Side chains at the interface of a thioredoxin minibinder

A tryptophan lies in a surface loop of bacterial thioredoxin, just ahead of the cysteine pair that performs its redox chemistry. The target site runs from there across neighbouring helices and a second loop, and the binder is an 80-residue miniprotein. Every structure and outcome here is computed, and none has been tested by experiment.

Target sequence: MASPNVIEFSETNFSQEVASGTLVVADFWAPWCGPCRQLSPVIDKIADQYAGKVKVGKVNVDENMELATKYDVATIPRIMLFKGNDQPIFLHVGTIDPTSLTKVIDQNI

Starting binder sequence: SHNVMAEIAYEFALYFYKKKKYKAELKKAQARLKALEESGSDDEAAKEQAREDIPRYKYKLRIAYYRLKRNVSKALARLA

The two are predicted to dock like this:
């Protein structure tokens, strides 16, 4: 069940969202990716936990090839954090547990 | 050193390496799914893995091509 707090990032809104100054958590994923489906509940939980404090969302790489290319997202899932500009401040390849992701988020708010 | 022509040569070499690699993986995934379906296998985990691998390697081929286009175009623009 998708959380209403999870933002759908796309080529039309991503630049604005990462430049806003609020910490952004971006999950690069695709529907065919099994591990991405395993990560989805973690992203939902994090989005709910940080609602109003952190922008948490997903980039569907099949629909956003220019964005995926810009960030060299050759494998998924991939988690990137952004704060105030389009250069990520943190990158994680693969799935990540909620405790580890929460720790990284809290260090960068 | 300059370095634009070297960048372009590198991007083509990388692309052809990735293309060869991912086309081979795609053919393997297609062959594996075909074999499982033709045998009447009820190994649903193996079928699901093969079904996911097909679009996965199609994606890797697409993004390798997009990288080539992007980086060669950027390098050529610096000659203008």
């Amino acid at each position: 069940m998708a959380s209403p707090n999870v933002i759908e990032f796309s080529e039309t809104n991503f630049s604005q969202e990462v430049a806003s100054g609020t910490l952004v958590v971006a999950d690069f994923w695709a529907p065919w990716c099994g591990p991405c489906r395993q990560l989805s509940p973690v992203i939902d939980k994090i989005a709910d936990q940080y609602a109003g404090k952190v922008k948490v969302g997903k980039v569907n790489v099949d629909e956003n090839m220019e964005l995926a290319t810009k960030y060299d997202v050759a494998t998924i899932p991939r988690i990137m954090l952004f704060k105030g500009n389009d250069q990520p401040i943190f990158l994680h390849v693969g799935t990540i547990d909620p405790t580890s992701l929460t720790k990284v988020i809290d260090q960068n708010i | 050193s300059h370095n634009v022509m070297a960048e372009i040569a590198y991007e083509f070499a990388l692309y052809f390496y990735k293309k060869k690699k991912y086309k081979a993986e795609l053919k393997k995934a297609q062959a594996r799914l075909k074999a499982l379906e033709e045998s009447g296998s009820d190994d649903e985990a193996a079928k699901e893995q093969a079904r996911e691998d097909i679009p996965r390697y199609k994606y890797k081929l697409r993004i390798a091509y997009y990288r080539l286009k992007r980086n060669v175009s950027k390098a050529l623009a610096r000659l203008a």

The binder meets the target through its second helix, where all the swaps fall. Binder E48 and E52 face target R37, while binder P55, R56 and Y59 gather around the tryptophan, W32. Binder R62, I63, Y66 and R70 follow the target's helical stretch from D62 to T69. Each candidate is compared with the parent sequence, meaning the best design so far.

Is I63L a good idea or a bad idea for binding?

Result: A bad idea; predicted binding drops sharply. Binder I63 rests against target A68, T69 and A74, but with leucine the binder cannot be placed reliably. The two side chains are the same size and branch at different carbons, which suggests a problem of shape in this parent sequence.

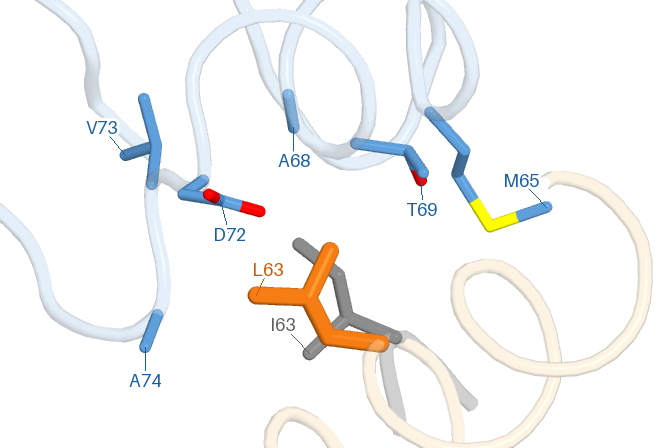
I63L near target A68, T69 and A74, with the old side chain gray, the new one orange and target residues blue. Dashes in these pictures mark polar contacts in a single prediction; a bond that most other predictions lack is treated as absent in the text.

Which better describes the Y59V candidate: a stronger binder than the parent sequence, or a weaker one?

Result: A far weaker one, by prediction. Binder Y59 touches target W32, V61, M65 and A74 and hydrogen-bonds to the backbone of V73. Valine yields no dependable complex, probably because it lacks both the ring's reach and the hydroxyl.

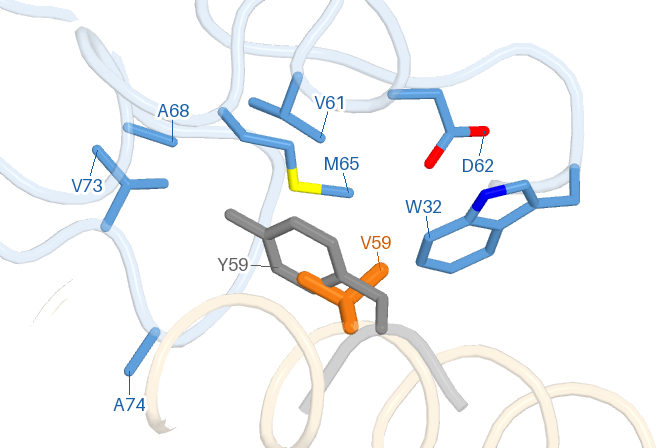
Y59V among target W32, V61, M65, V73 and A74.

Would E52L be a gain or a loss for binding to the target?

Result: A large predicted loss. Binder E52 hydrogen-bonds to the backbone of target G34 and forms a salt bridge with R37. Leucine can do neither, which may be why the binder's placement becomes uncertain.

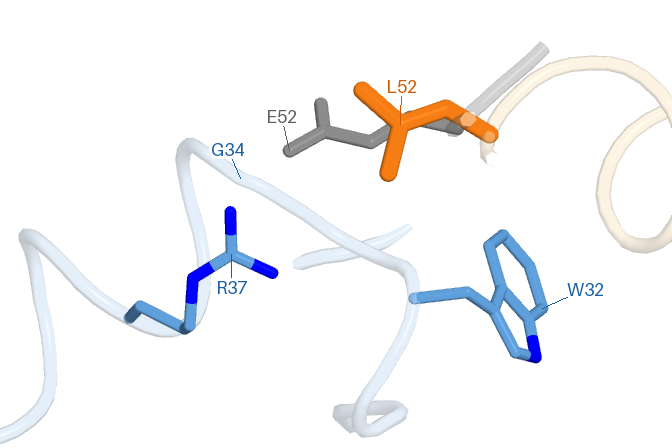
E52L beside target W32, G34 and R37.

How about Y66V: good idea or bad?

Result: Bad; modelled binding falls. Binder Y66 covers target M65 and T69, whereas valine reaches only T69. Elsewhere, binder E52 loses its salt bridge to target R37, and binder R56 and Y59 lose contact with target W32 and M65, respectively. The ring may help seat the whole helix.

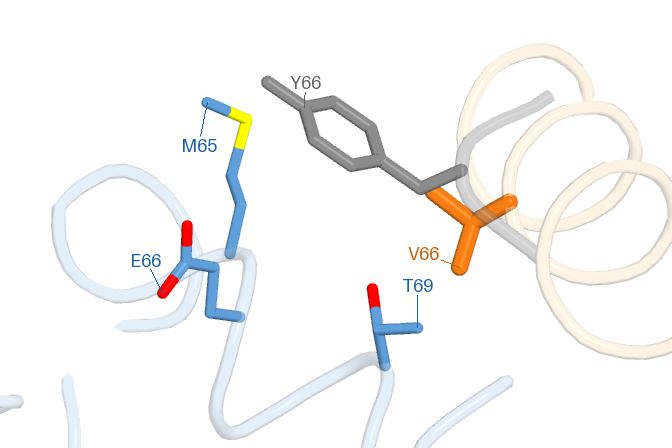
Y66V opposite target M65, E66 and T69.

Is a candidate with both R56H and Y66F a stronger binder or a weaker one?

Result: A stronger one in the prediction, and both swaps are carried forward. Binder R56 lies against target W32, while histidine only grazes W32 and T75. Binder F66 keeps target M65 and T69 and adds E66, and binder I63 gains target M65. The tyrosine hydroxyl seems dispensable, but neither swap can be credited alone.

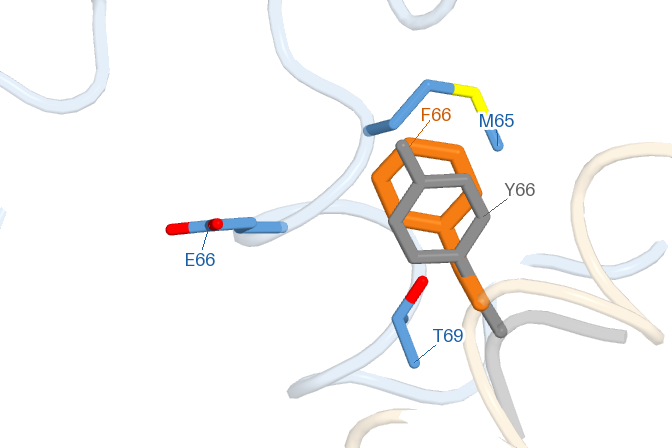
Y66F with target M65, E66 and T69.

Would R62F bring a gain or a loss?

Result: A heavy loss in computed binding. Binder R62 forms a salt bridge with target D62 and leans on M65. Phenylalanine keeps only the methionine contact, and binder F66 parts from target E66. Nonpolar contact apparently cannot replace the charge pair.

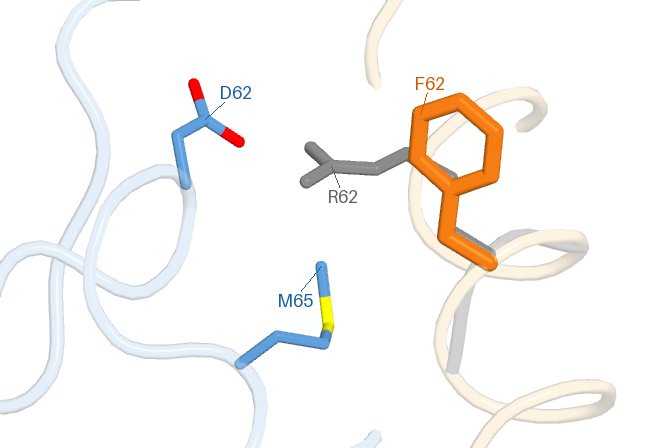
R62F next to target D62 and M65.

Is pairing P55E with H56K a good idea for binding?

Result: No; predicted affinity falls steeply. In the parent sequence, binder P55 sits against target W32, and H56 brushes W32 and T75. The candidate has no trustworthy bound arrangement. Two charged side chains may suit the tryptophan's surroundings poorly, though their effects cannot be separated.

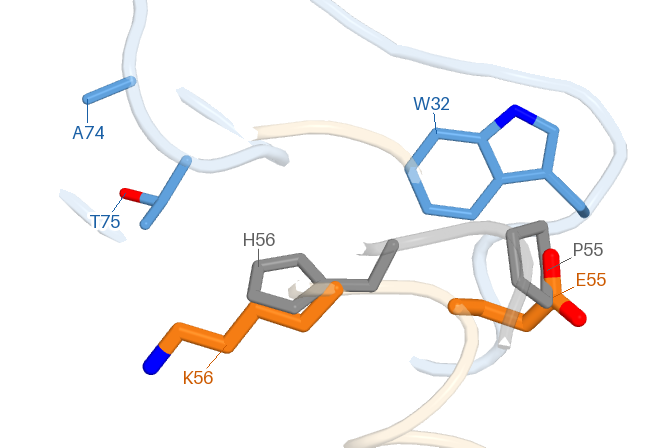
P55E and H56K near target W32, A74 and T75.

Do P55E and F66K together make a stronger binder or a weaker one?

Result: A much weaker one, as modelled, with no clear position on the target. Charges replace both the proline against target W32 and the ring over target M65, E66 and T69. P55E is suspect because it also appears in the previous candidate, but it is never tried alone.

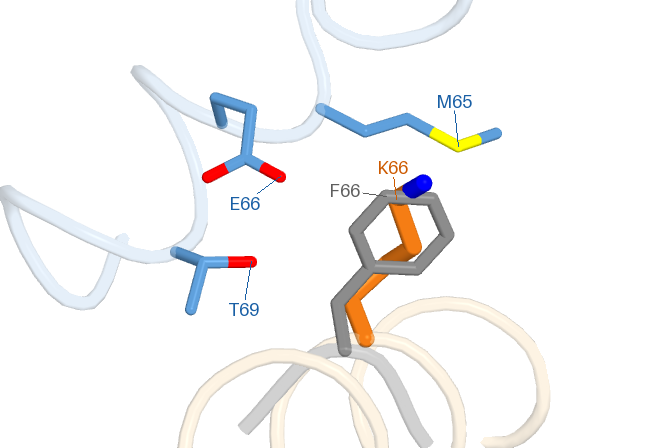
F66K facing target M65, E66 and T69.

With H56 and F66 in the parent sequence, would I63L be a gain or a loss?

Result: A predicted gain, and L63 joins the parent sequence. Leucine retains the isoleucine's contacts with target M65, A68 and T69 and trades V73 for A74. The same swap fares very badly in the starting design, so its value depends on the rest of the helix. Perhaps R56H and Y66F seat the helix in a way that accommodates leucine's branching.

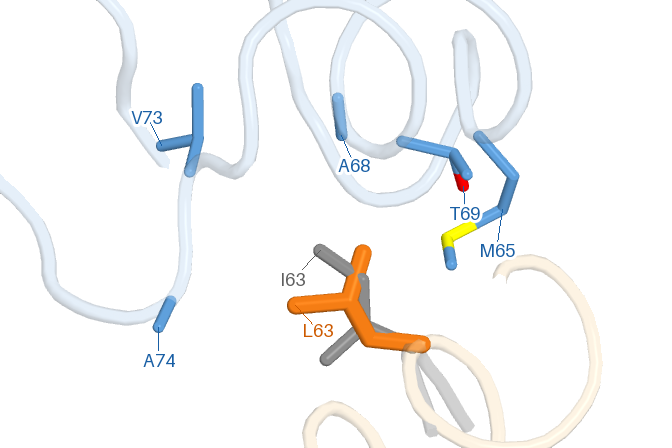
I63L among target M65, A68, T69, V73 and A74.

Take K60D: good idea or bad idea?

Result: Neither, really. Predicted binding holds steady, and the parent sequence keeps K60. This lysine only skims target A74 and T75, and aspartate makes no lasting contact, so the charge reversal probably has little to disturb.

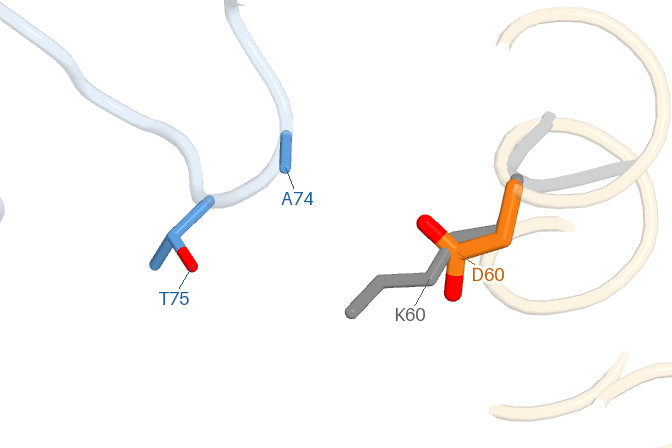
K60D beside target A74 and T75.

Does Y59V make the current parent sequence a stronger binder or a weaker one?

Result: Far weaker again, in the prediction. Binder Y59 here contacts target W32, V61 and M65 and bonds to the V73 backbone, while valine leaves the docking unresolved. The improvements elsewhere do not appear to cover for the tyrosine.

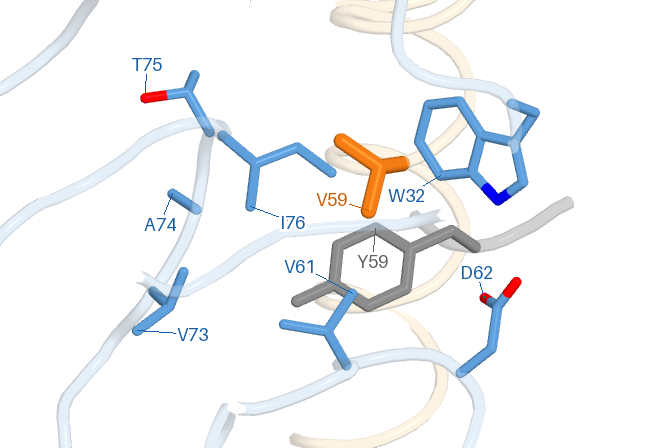
Y59V near target W32, V61 and V73.

Would F66I count as a gain or a loss?

Result: A large computed loss. Binder F66 spans target M65, E66 and T69, and isoleucine gives no convincing complex. Together with Y66V, this suggests that hydrophobicity is not enough, and that a flat ring fits this helix surface better than a shorter, branched side chain.

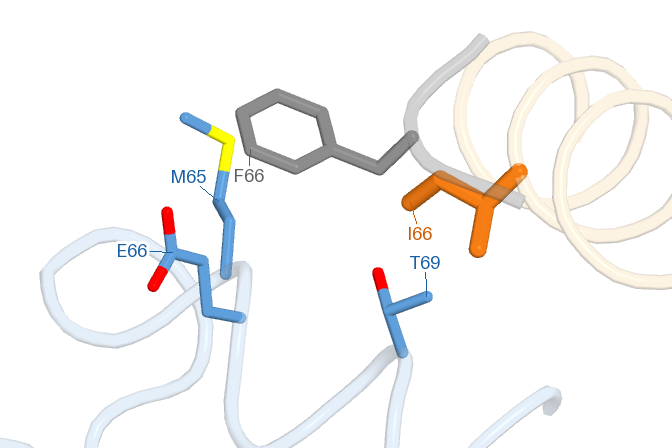
F66I opposite target M65, E66 and T69.

Is H56L plus R67N a good idea or a bad one?

Result: Neither; expected affinity is about the same, and the swaps are not kept. Leucine lies against target W32, as histidine does in this parent sequence. Binder position 67 makes only glancing contact with target T69 either way. Both positions seem tolerant, although opposing effects could cancel.

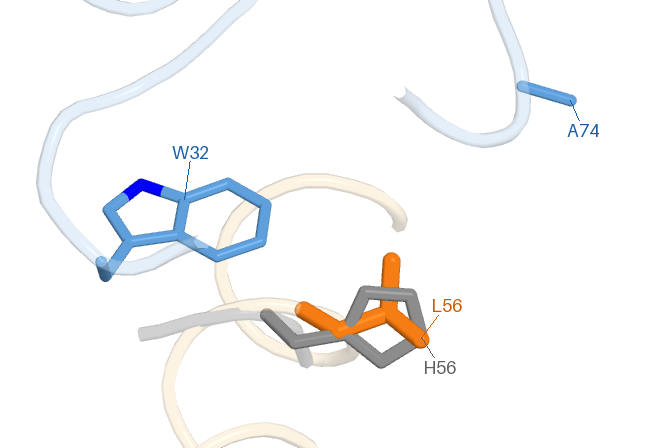
H56L with target W32 and A74.

Which describes the candidate with H56I and Y59I: stronger or weaker?

Result: Much weaker by prediction, with no reliable binding geometry. Both original side chains touch target W32, and binder Y59 also reaches target V61, M65 and the V73 backbone. Given the Y59V results, losing tyrosine is the likelier cause, but H56I may contribute.

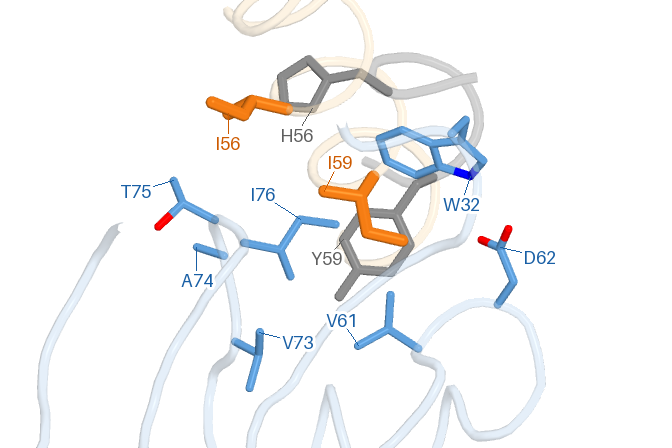
H56I and Y59I among target W32, V61, V73 and A74.

Would L63W be a gain or a loss for binding?

Result: A predicted loss. Tryptophan keeps leucine's contacts with target M65 and A74, adds D72 and V73, and hydrogen-bonds to the V73 backbone, but gives up A68 and T69. The bulky ring may fit poorly against the target helix, and its new contacts do not seem to compensate.

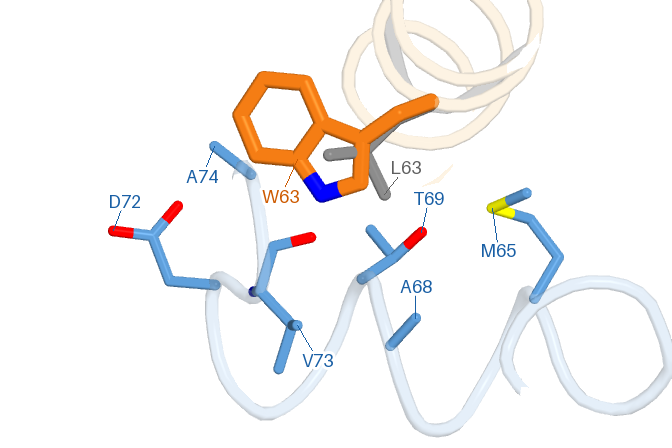
L63W near target M65, A68, T69, D72, V73 and A74.

Is P55G a good idea or a bad idea?

Result: A good idea; predicted affinity rises, and the swap is kept. Proline presses against target W32, which glycine hardly reaches. Binder Y59 gains target A68, while binder E52 loses its salt bridge to target R37 and binder L63 loses target A74. These contacts do not explain the improvement. Proline cannot donate a backbone hydrogen bond, so removing it may relax the helix, but both P55E candidates also remove it and fare badly. The replacement, or the accompanying swaps, presumably matters too.

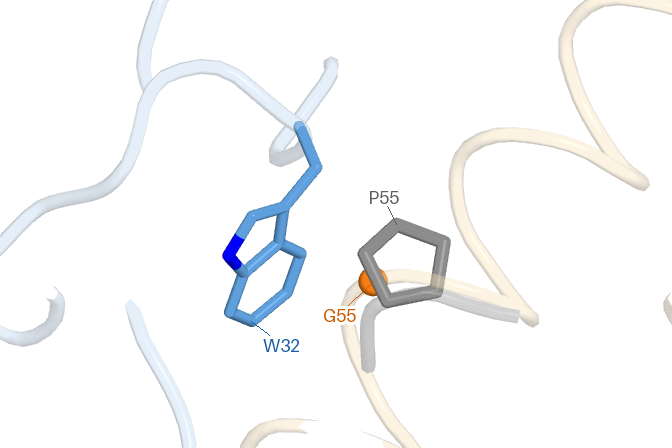
P55G beside target W32.

The best design overall carries P55G, R56H, I63L and Y66F. It is predicted to bind far better than the start, and its interface is modelled with confidence.

Final binder sequence: SHNVMAEIAYEFALYFYKKKKYKAELKKAQARLKALEESGSDDEAAKEQAREDIGHYKYKLRLAYFRLKRNVSKALARLA

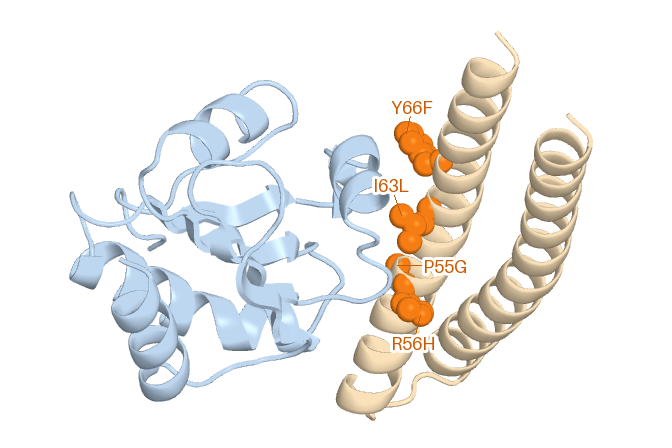
The whole final complex, with the target pale blue, the binder pale orange and side chains that differ from the start as orange spheres.

For this target, the predictions favor a helix centred on tyrosine at binder position 59, spanning target W32, V61, M65 and A68 and hydrogen-bonding to the V73 backbone. Against target M65 and T69, they favor a medium aliphatic side chain at binder position 63 and an aromatic ring at 66, with leucine preferred at 63 once H56 and F66 are present. Beside target W32, glycine does best of the residues tried at binder position 55, and histidine or apparently leucine serves at 56.

Around this core, the favored design pairs binder E48 with target R37, binder E52 with the target G34 backbone, and binder R62 with target D62. At the edge, binder R70 rests on target T69 and K70, and binder K60 bonds to the target A74 backbone, though position 60 tolerates an earlier swap. The predictions argue against nonpolar replacements at binder positions 52 and 62, valine or isoleucine at 59 and 66, tryptophan at 63 and, less certainly, glutamate at 55.